# Nanobody design against a bacterial PaaI family thioesterase

Target sequence: MSARVPVEFRGQPEPFFALLGFDIDEVQPDFCRMRLPFRPALRTGGEMVHGGAIASLIDSAGVVAVWSNVPPEITRGATASMTVHYLAAAEGVDLVAEARIVRRGRSVVFVDVTVSSPDGEPVAKGTLVYKLSGGSSRQG

Starting nanobody (both chains numbered sequentially): QVQLQESGGGLVQPGGSLRLSCAASGSIGLIIYMGWYRQPPGKQREWVATINLVDRPYYADSVKGRFAISRDNAKNTVYLQMNDLKPEDTAVYYCNAMQPQRESWGQGTQVTVSS

Co-folded model of the target and the binder:
């Protein structure tokens, strides 16, 4: 049975997660499934979900997957680069991202993310290169 | 901004047990781990235990086998079960939470282990 990481304390979530409305469905070591429920505020000028919202979903799901399997001495990280390929239009639909670690190096982590509609149709894909740093207390 | 509230500290005899709680509230976004540090009298704050967002625990060598960290996902609350307590476990215990680029701390709860 898959572990869930609920976002159950919804009083005042981080502003960006609240703005986009991200929900974390599942987190496992080196894996994250994240949803973006559709809202009209996420549209372009038409009915399509904005490409920036999709890119934000990819980045966020990737970050959660990265941090799902990091020892406690690693305290900092940032996305170094991200590539997004938009595969199909998403008109008024919820989106599901699945982020998986391709390779976890000591200081650099490579992540693949797929984005699909709830019925499994591909919408976008991305890759992230994520930089980790630890032991910053020694640099001090 | 995350606010952390510790509870469960107190006075206990050697060999006894205590359970600390740390409840997270406020603007709770992604918390990548929560954990416990302690500051013994006259010493620097030291790491005790951490639980990450998939409930994988980590422990300092000095507490392995005696302390257990756990999480109640529904309440955003982390617990530290402290068994077989020793006088050297006497300290102020601090909860912390790590978010991307941000670390939050509680005010601390006193644990005193004495005869």
């Amino acid at each position: 049975m898959s572990a869930r990481v609920p976002v159950e304390f919804r009083g005042q979530p981080e502003p960006f997660f609240a703005l986009l409305g991200f929900d974390i469905d599942e987190v496992q070591p080196d894996f994250c499934r994240m949803r973006l429920p559709f809202r009209p505020a996420l549209r372009t000028g038409g009915e399509m979900v904005h490409g920036g919202a999709i890119a934000s979903l990819i980045d966020s799901a990737g970050v959660v997957a990265v941090w799902s399997n990091v020892p406690p001495e690693i305290t900092r990280g940032a996305t170094a680069s991200m590539t997004v390929h938009y595969l199909a239009a998403a008109e008024g639909v919820d989106l599901v991202a699945e982020a998986r670690i391709v390779r976890r190096g000591r200081s650099v982590v490579f992540v693949d993310v797929t984005v699909s509609s709830p019925d499994g149709e591909p919408v976008a894909k991305g890759t992230l290169v994520y930089k980790l740093s630890g032991g910053s207390s020694r640099q001090g | 901004q995350v606010q952390l509230q510790e509870s469960g500290g107190g006075l206990v005899q050697p060999g006894g047990s205590l359970r600390l709680s740390c409840a997270a509230s406020g603007s709770i976004g992604l918390i990548i781990y929560m954990g416990w540090y302690r500051q013994p009298p006259g010493k620097q704050r030291e790491w005790v235990a951490t639980i990450n967002l998939v409930d994988r625990p980590y422990y300092a060598d000095s507490v392995k086998g005696r302390f257990a960290i756990s999480r109640d996902n529904a309440k955003n609350t982390v617990y530290l079960q402290m068994n077989d307590l020793k006088p050297e476990d006497t300290a102020v215990y601090y909860c912390n939470a790590m978010q991307p680029q941000r670390e939050s701390w509680g005010q601390g709860t006193q644990v005193t282990v004495s005869s």

All structures and changes in binding described here were computed, not measured.

## 1. G29F

Here G29F, in CDR1, kept predicted binding about steady. The nanobody could not be placed reliably on the target with either glycine or phenylalanine, so there were no contacts to compare. The starting design remained the reference, the design each mutant had to beat.

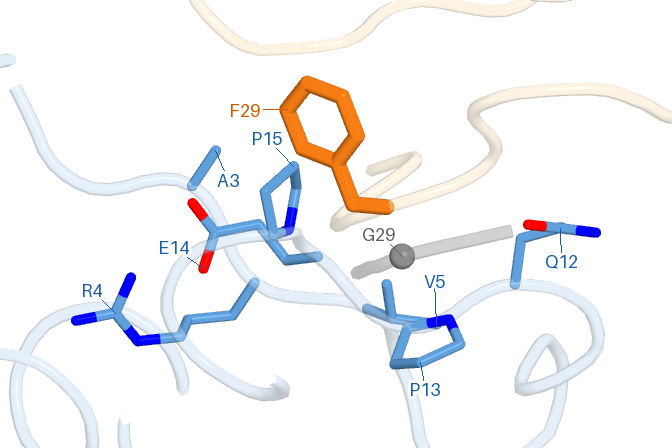
G29F near target Gln12, Pro13 and Glu14, with the old side chain gray, the new one orange and target residues blue. Only one of the repeated predictions is pictured each time, with dashes for its possible hydrogen bonds; some don't hold up in repeat predictions, and the text doesn't count them.

## 2. L53Y

The L53Y mutant was set against the reference, and its predicted binding was inferior. Placement was uncertain both before and after this CDR2 edit, leaving the cost of the larger, aromatic side chain unexplained. Leucine stayed.

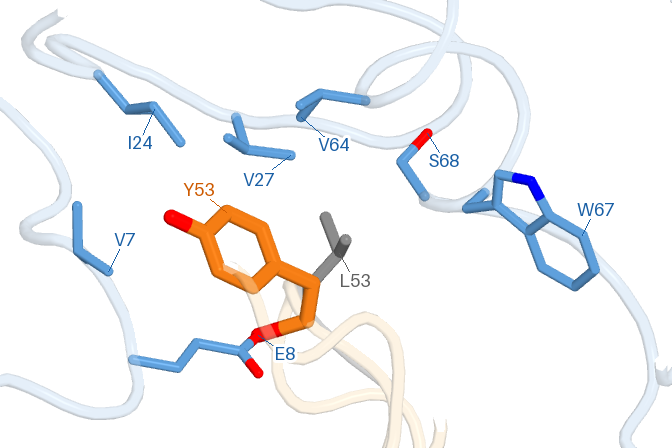
L53Y with target Val27, Trp67 and Ser68.

## 3. V54A

Predicted affinity after V54A: essentially unchanged. Trimming this CDR2 side chain left the binding mode unresolved, and the edit was not kept.

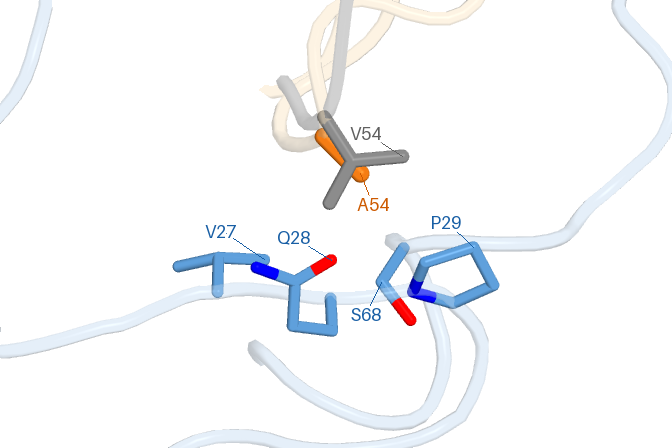
V54A with target Val27, Gln28 and Pro29.

## 4. I32F

Here I32F raised predicted binding. The nanobody now took up a defined position, with Phe32 of CDR1 resting against Val63 and Trp67 on a target helix. The broad ring probably covered this hydrophobic patch better than isoleucine could. This mutant became the reference.

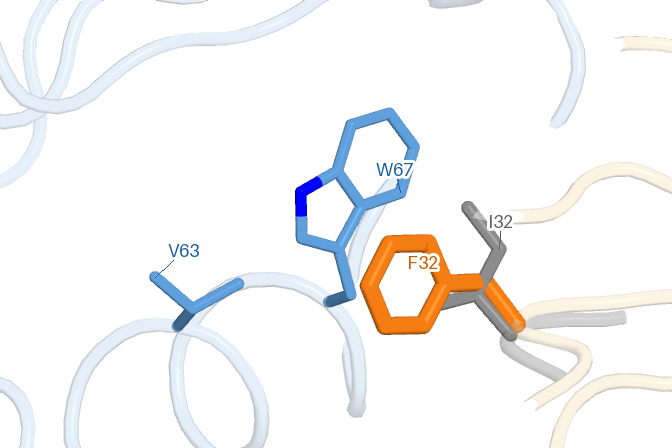
I32F with target Val63 and Trp67.

## 5. L53N and E103R

Against the reference, the L53N/E103R mutant was far inferior in predicted binding. Binder Leu53 had lain against target Val27, Trp67 and Ser68, while Glu103 in CDR3 had no consistent partner. The mutant lost its defined placement. Putting a polar amide on a largely nonpolar surface was a plausible cause, though the charge reversal could have contributed. Both edits were dropped.

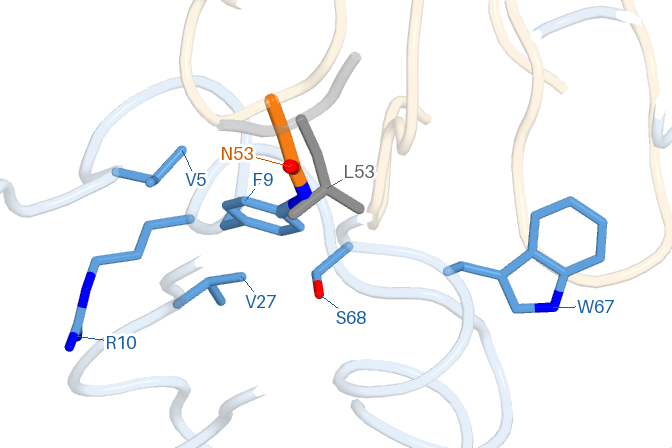
L53N with target Val27, Trp67 and Ser68.

## 6. G29F and V54T

Predicted affinity after G29F and V54T: improved. Binder Gly29 had formed a backbone hydrogen bond with target Gln12, whereas Phe29 leaned on Pro13 and Glu14 in the same loop. Thr54, similar in shape to valine, kept the contacts with target Val27, Gln28 and Pro29.

G29F had made no difference in the starting design, so the ring may have needed Phe32 to seat the nanobody first, or the threonine may have supplied the gain. Both edits entered the reference.

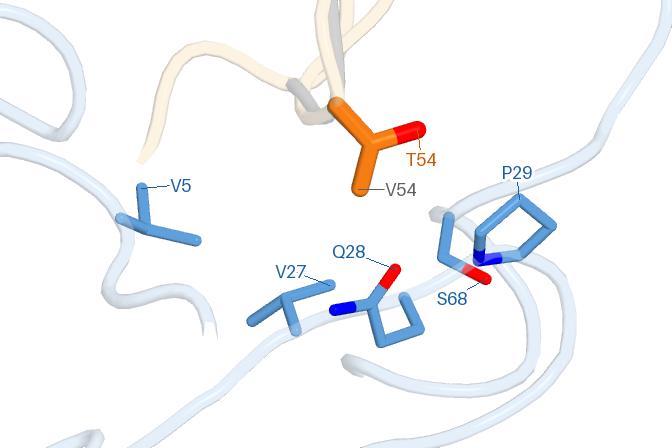
V54T with target Val27, Gln28 and Pro29.

## 7. I28V, L53I and D55G

Here I28V, L53I and D55G together raised predicted binding. Binder Val28 only grazed target Gly11, which isoleucine had pressed against. Position 53 traded target Val27 for Phe9 and Ser68, and position 55 had no lasting contact either way. Binder Phe32 also gained target Val64, and framework Tyr37 reached target Arg138. This suggested a small overall improvement in fit that could not be assigned to one edit. All three were carried forward.

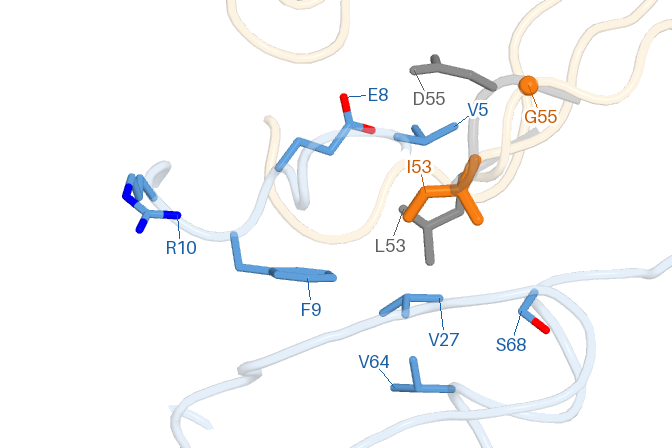
L53I and D55G with target Phe9, Val27 and Ser68.

## 8. Q99K

The Q99K mutant proved inferior to the reference in modelled binding. In CDR3, Gln99 had lacked a regular partner, and lysine formed a salt bridge with target Glu14. However, binder Tyr33 moved its backbone hydrogen bond from target Ile74 to Val70, and framework Tyr37 and Trp47 lost target Arg138 and Pro72, respectively. The ion pair and some new packing by Phe29 and Tyr33 apparently did not repay those losses. Glutamine stayed.

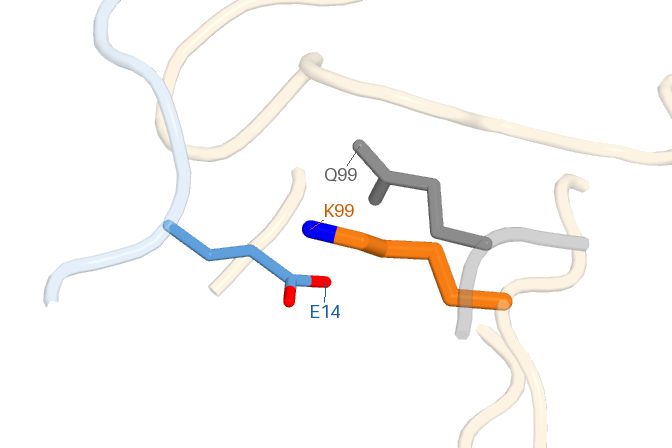
Q99K with target Glu14.

## 9. F32G, T54E and R56K

Predicted affinity after F32G, T54E and R56K: sharply reduced. Glycine removed the ring that had covered target Val64 and Trp67, and glutamate put a charge where threonine had met target Val27, Gln28 and Pro29. Either could explain why the nanobody no longer docked reliably. Binder Arg56 had only brushed target Asn69, making its replacement a less likely cause. The mutant was discarded.

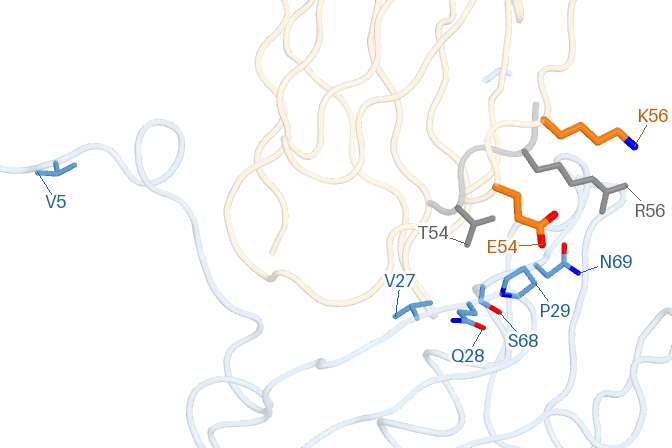
T54E and R56K with target Val27, Gln28, Pro29 and Asn69.

## 10. R56K and P57L

Here R56K and P57L raised predicted binding. Lysine skimmed target Asn69 just as arginine had, and neither proline nor leucine at binder position 57 engaged the target consistently. The contacts did not explain the gain, although removing proline may have relaxed the CDR2 backbone. This mutant became the reference.

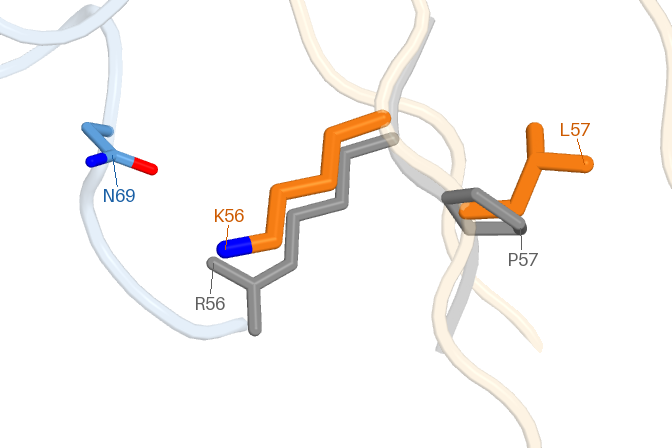
R56K and P57L with target Asn69.

## 11. Y33R

Compared with the reference, the Y33R mutant showed inferior predicted binding. Binder Tyr33 had sat against target Val70 and hydrogen-bonded to the backbone of Pro72 and Ile74. Arginine kept those bonds, added one to Pro71 and leaned on Pro72, but gave up Val70, while binder Tyr37 lost target Arg138. Hydrogen bonding alone seemed insufficient, perhaps because a flexible, charged chain fitted this loop less well than a ring. Tyrosine was retained.

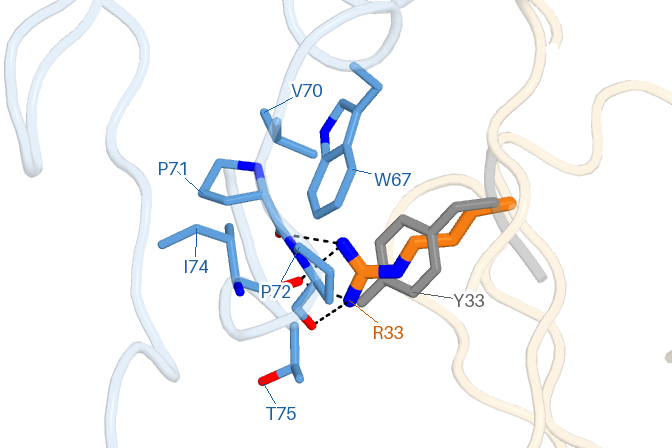
Y33R with target Val70, Pro71, Pro72 and Ile74.

## 12. F29I and K56T

Predicted affinity after F29I and K56T: reduced. Binder Phe29 had spread across target Gln12, Pro13, Glu14 and Phe17, whereas isoleucine reached only Pro13. Thr56 lost the faint contact with target Asn69, and binder Tyr58 came off target Pro71. The reduced coverage at position 29 was a likely contributor, though it was not tested alone. Neither edit was kept.

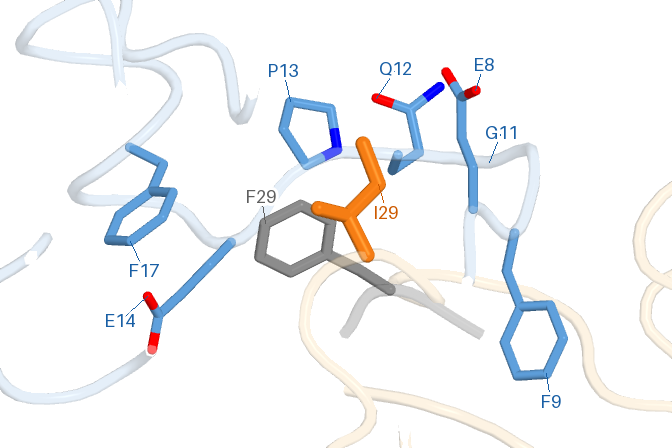
F29I with target Gln12, Pro13, Glu14 and Phe17.

## 13. F32V and P100S

Here F32V and P100S lowered predicted binding steeply. Binder Val32 still met target Trp67 but no longer reached Val64. Serine, like proline at position 100, only grazed target Glu14, and binder Gln101 gained contact with target Gly77. Losing the ring was the likelier cause, in line with the benefit of I32F, though serine may also have loosened CDR3. The reference stood.

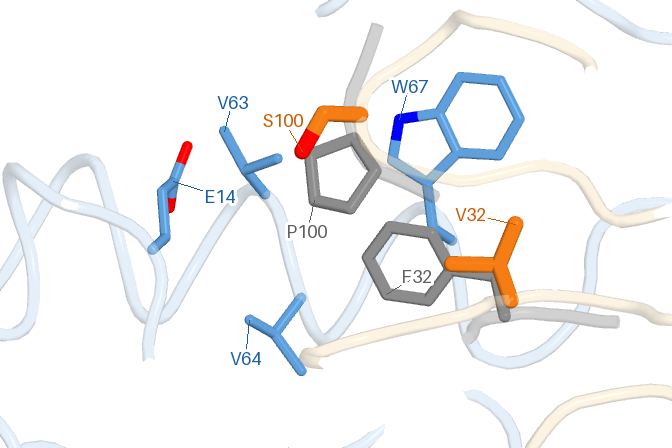
F32V and P100S with target Glu14, Val64 and Trp67.

## 14. S27L, T54V and M98Q

The S27L/T54V/M98Q mutant was set against the reference, and its computed binding was far inferior. Binder Leu27 made firmer contact with target Gln12 than serine had, while Val54 lost target Pro29. In CDR3, Met98 had lain against target Trp67 and Thr75; glutamine kept Thr75 and hydrogen-bonded to its backbone but left Trp67.

Binder Tyr33 picked up Trp67, but Tyr37 and Tyr58 lost target Arg138 and Pro71, respectively. The damage could not be pinned on one edit, and all were dropped.

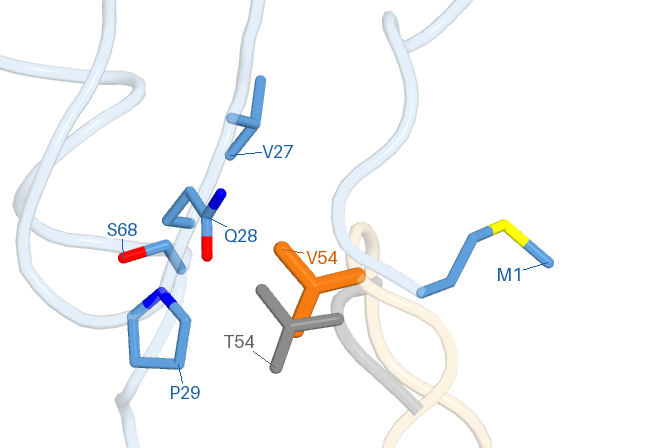
T54V with target Val27, Gln28 and Pro29.

## 15. M98V

Predicted affinity after M98V: reduced. Valine still touched target Trp67 and Thr75, but binder Leu30, Tyr33 and Tyr58 lost target Ile24, Val70 and Pro71, respectively. New contacts from binder Thr54 to target Ser68 and binder Asn76 to target Arg10 did not compensate. The short, branched side chain may have forced a shift that the longer, pliable methionine avoided. Met98 stayed.

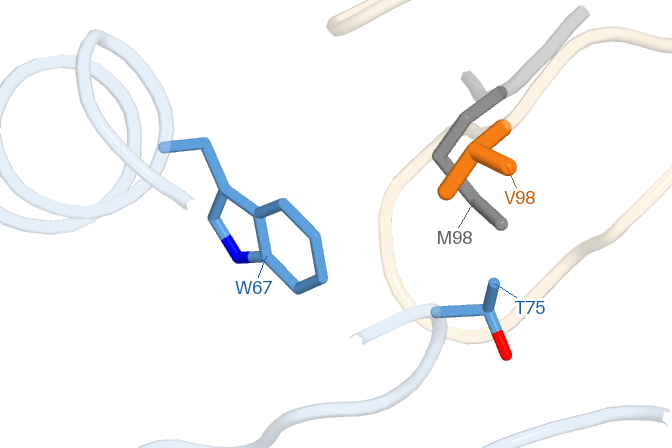
M98V with target Trp67 and Thr75.

## 16. Y33F, T54V and G55D

Here Y33F, T54V and G55D lowered predicted binding. Without a hydroxyl, binder Phe33 lost the hydrogen bonds to the backbone of target Pro72 and Ile74, and it lay against Trp67 instead of Val70. The two CDR2 reversions left their own contacts unchanged. That pointed to the missing hydroxyl without isolating it. The reference was retained.

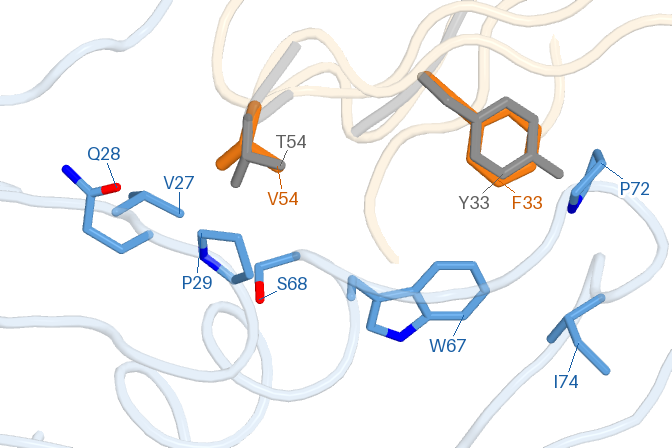
T54V and Y33F with target Val27, Pro29, Trp67, Pro72 and Ile74.

## 17. V28T and M98Q

Against the reference, the V28T/M98Q mutant was far inferior in predicted binding. Binder position 28 remained peripheral, with valine brushing target Glu8 and Gly11 and threonine brushing Phe9 through Gln12. Gln98 again exchanged target Trp67 for a hydrogen bond to the Thr75 backbone. Both mutants carrying M98Q fared very poorly, suggesting that a polar amide could not replace methionine beside the tryptophan. Neither edit was adopted.

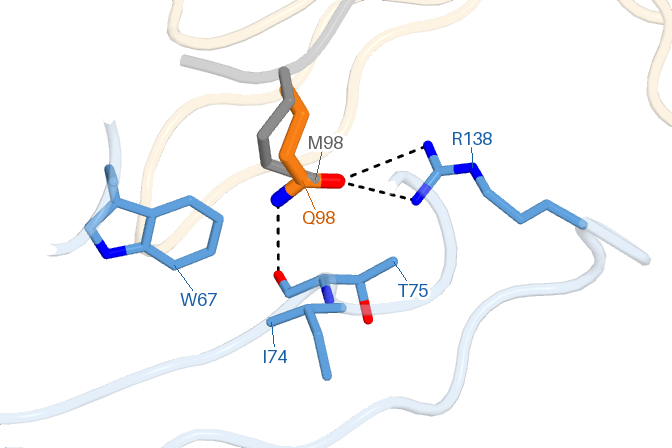
M98Q with target Trp67 and Thr75.

## 18. L30V and F32E

Predicted affinity after L30V and F32E: greatly reduced. Binder Leu30 had nestled among target Phe17, Ile24 and Val64; valine kept only Ile24 and picked up Phe9. Glu32 found no stable partner, as might be expected of a carboxylate facing a hydrophobic patch. The nanobody shifted, its Phe29 leaving target Phe17 and its Tyr33 trading hydrogen bonds to target Pro72 and Ile74 for one to Val70. Both edits were discarded.

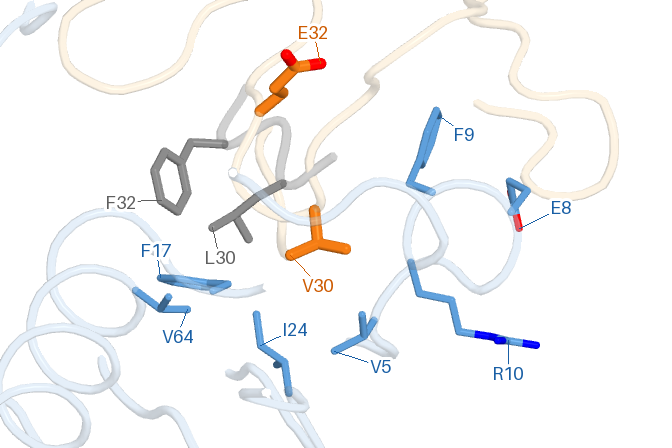
L30V and F32E with target Phe17, Ile24 and Val64.

## Final design

The best design was mutant 10, carrying I28V, G29F, I32F, L53I, V54T, D55G, R56K and P57L. Its predicted binding was far better than that of the start, and its interface was modelled with confidence.

Final sequence: QVQLQESGGGLVQPGGSLRLSCAASGSVFLIFYMGWYRQPPGKQREWVATINITGKLYYADSVKGRFAISRDNAKNTVYLQMNDLKPEDTAVYYCNAMQPQRESWGQGTQVTVSS

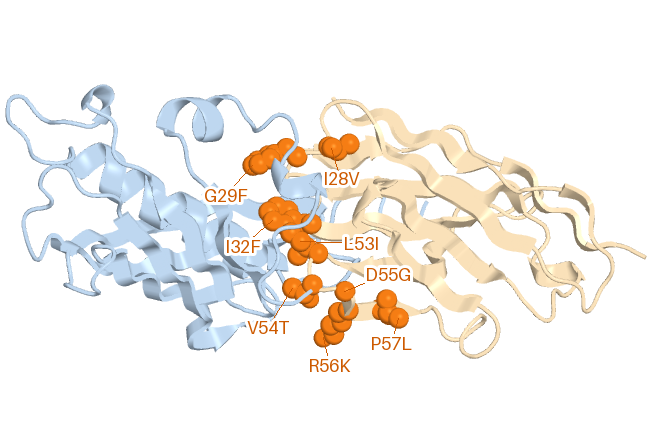
The final complex, with the target pale blue, the binder pale orange and side chains that differ from the start as orange spheres.

## What the target wants

The predictions favored a hydrophobic CDR1, with Phe32 against target Val64 and Trp67, Leu30 among Phe17, Ile24 and Val64, and Phe29 across Gln12 to Glu14 and Phe17. At binder position 33 they favored tyrosine, which combined a ring against target Val70 with hydrogen bonds to the Pro72 and Ile74 backbone. At 98 they favored methionine, long and nonpolar, beside target Trp67 and Thr75.

In CDR2, the preferred designs had an aliphatic residue at 53, ending with isoleucine against target Val27 and Ser68, and a small, uncharged threonine at 54 along Val27 to Pro29. Supporting contacts came from binder Trp47, Thr50 and Tyr58 around target Pro72, Tyr37 against target Arg138, and a salt bridge from Arg71 to target Glu8.

The predictions argued against shrinking side chains at 29, 30, 32 or 98, adding charge at 32, 33 or 54, and placing polar amides at 53 or 98, although many of these changes were only tested in combination. New salt bridges or hydrogen bonds were not favored when they came at the expense of existing packing.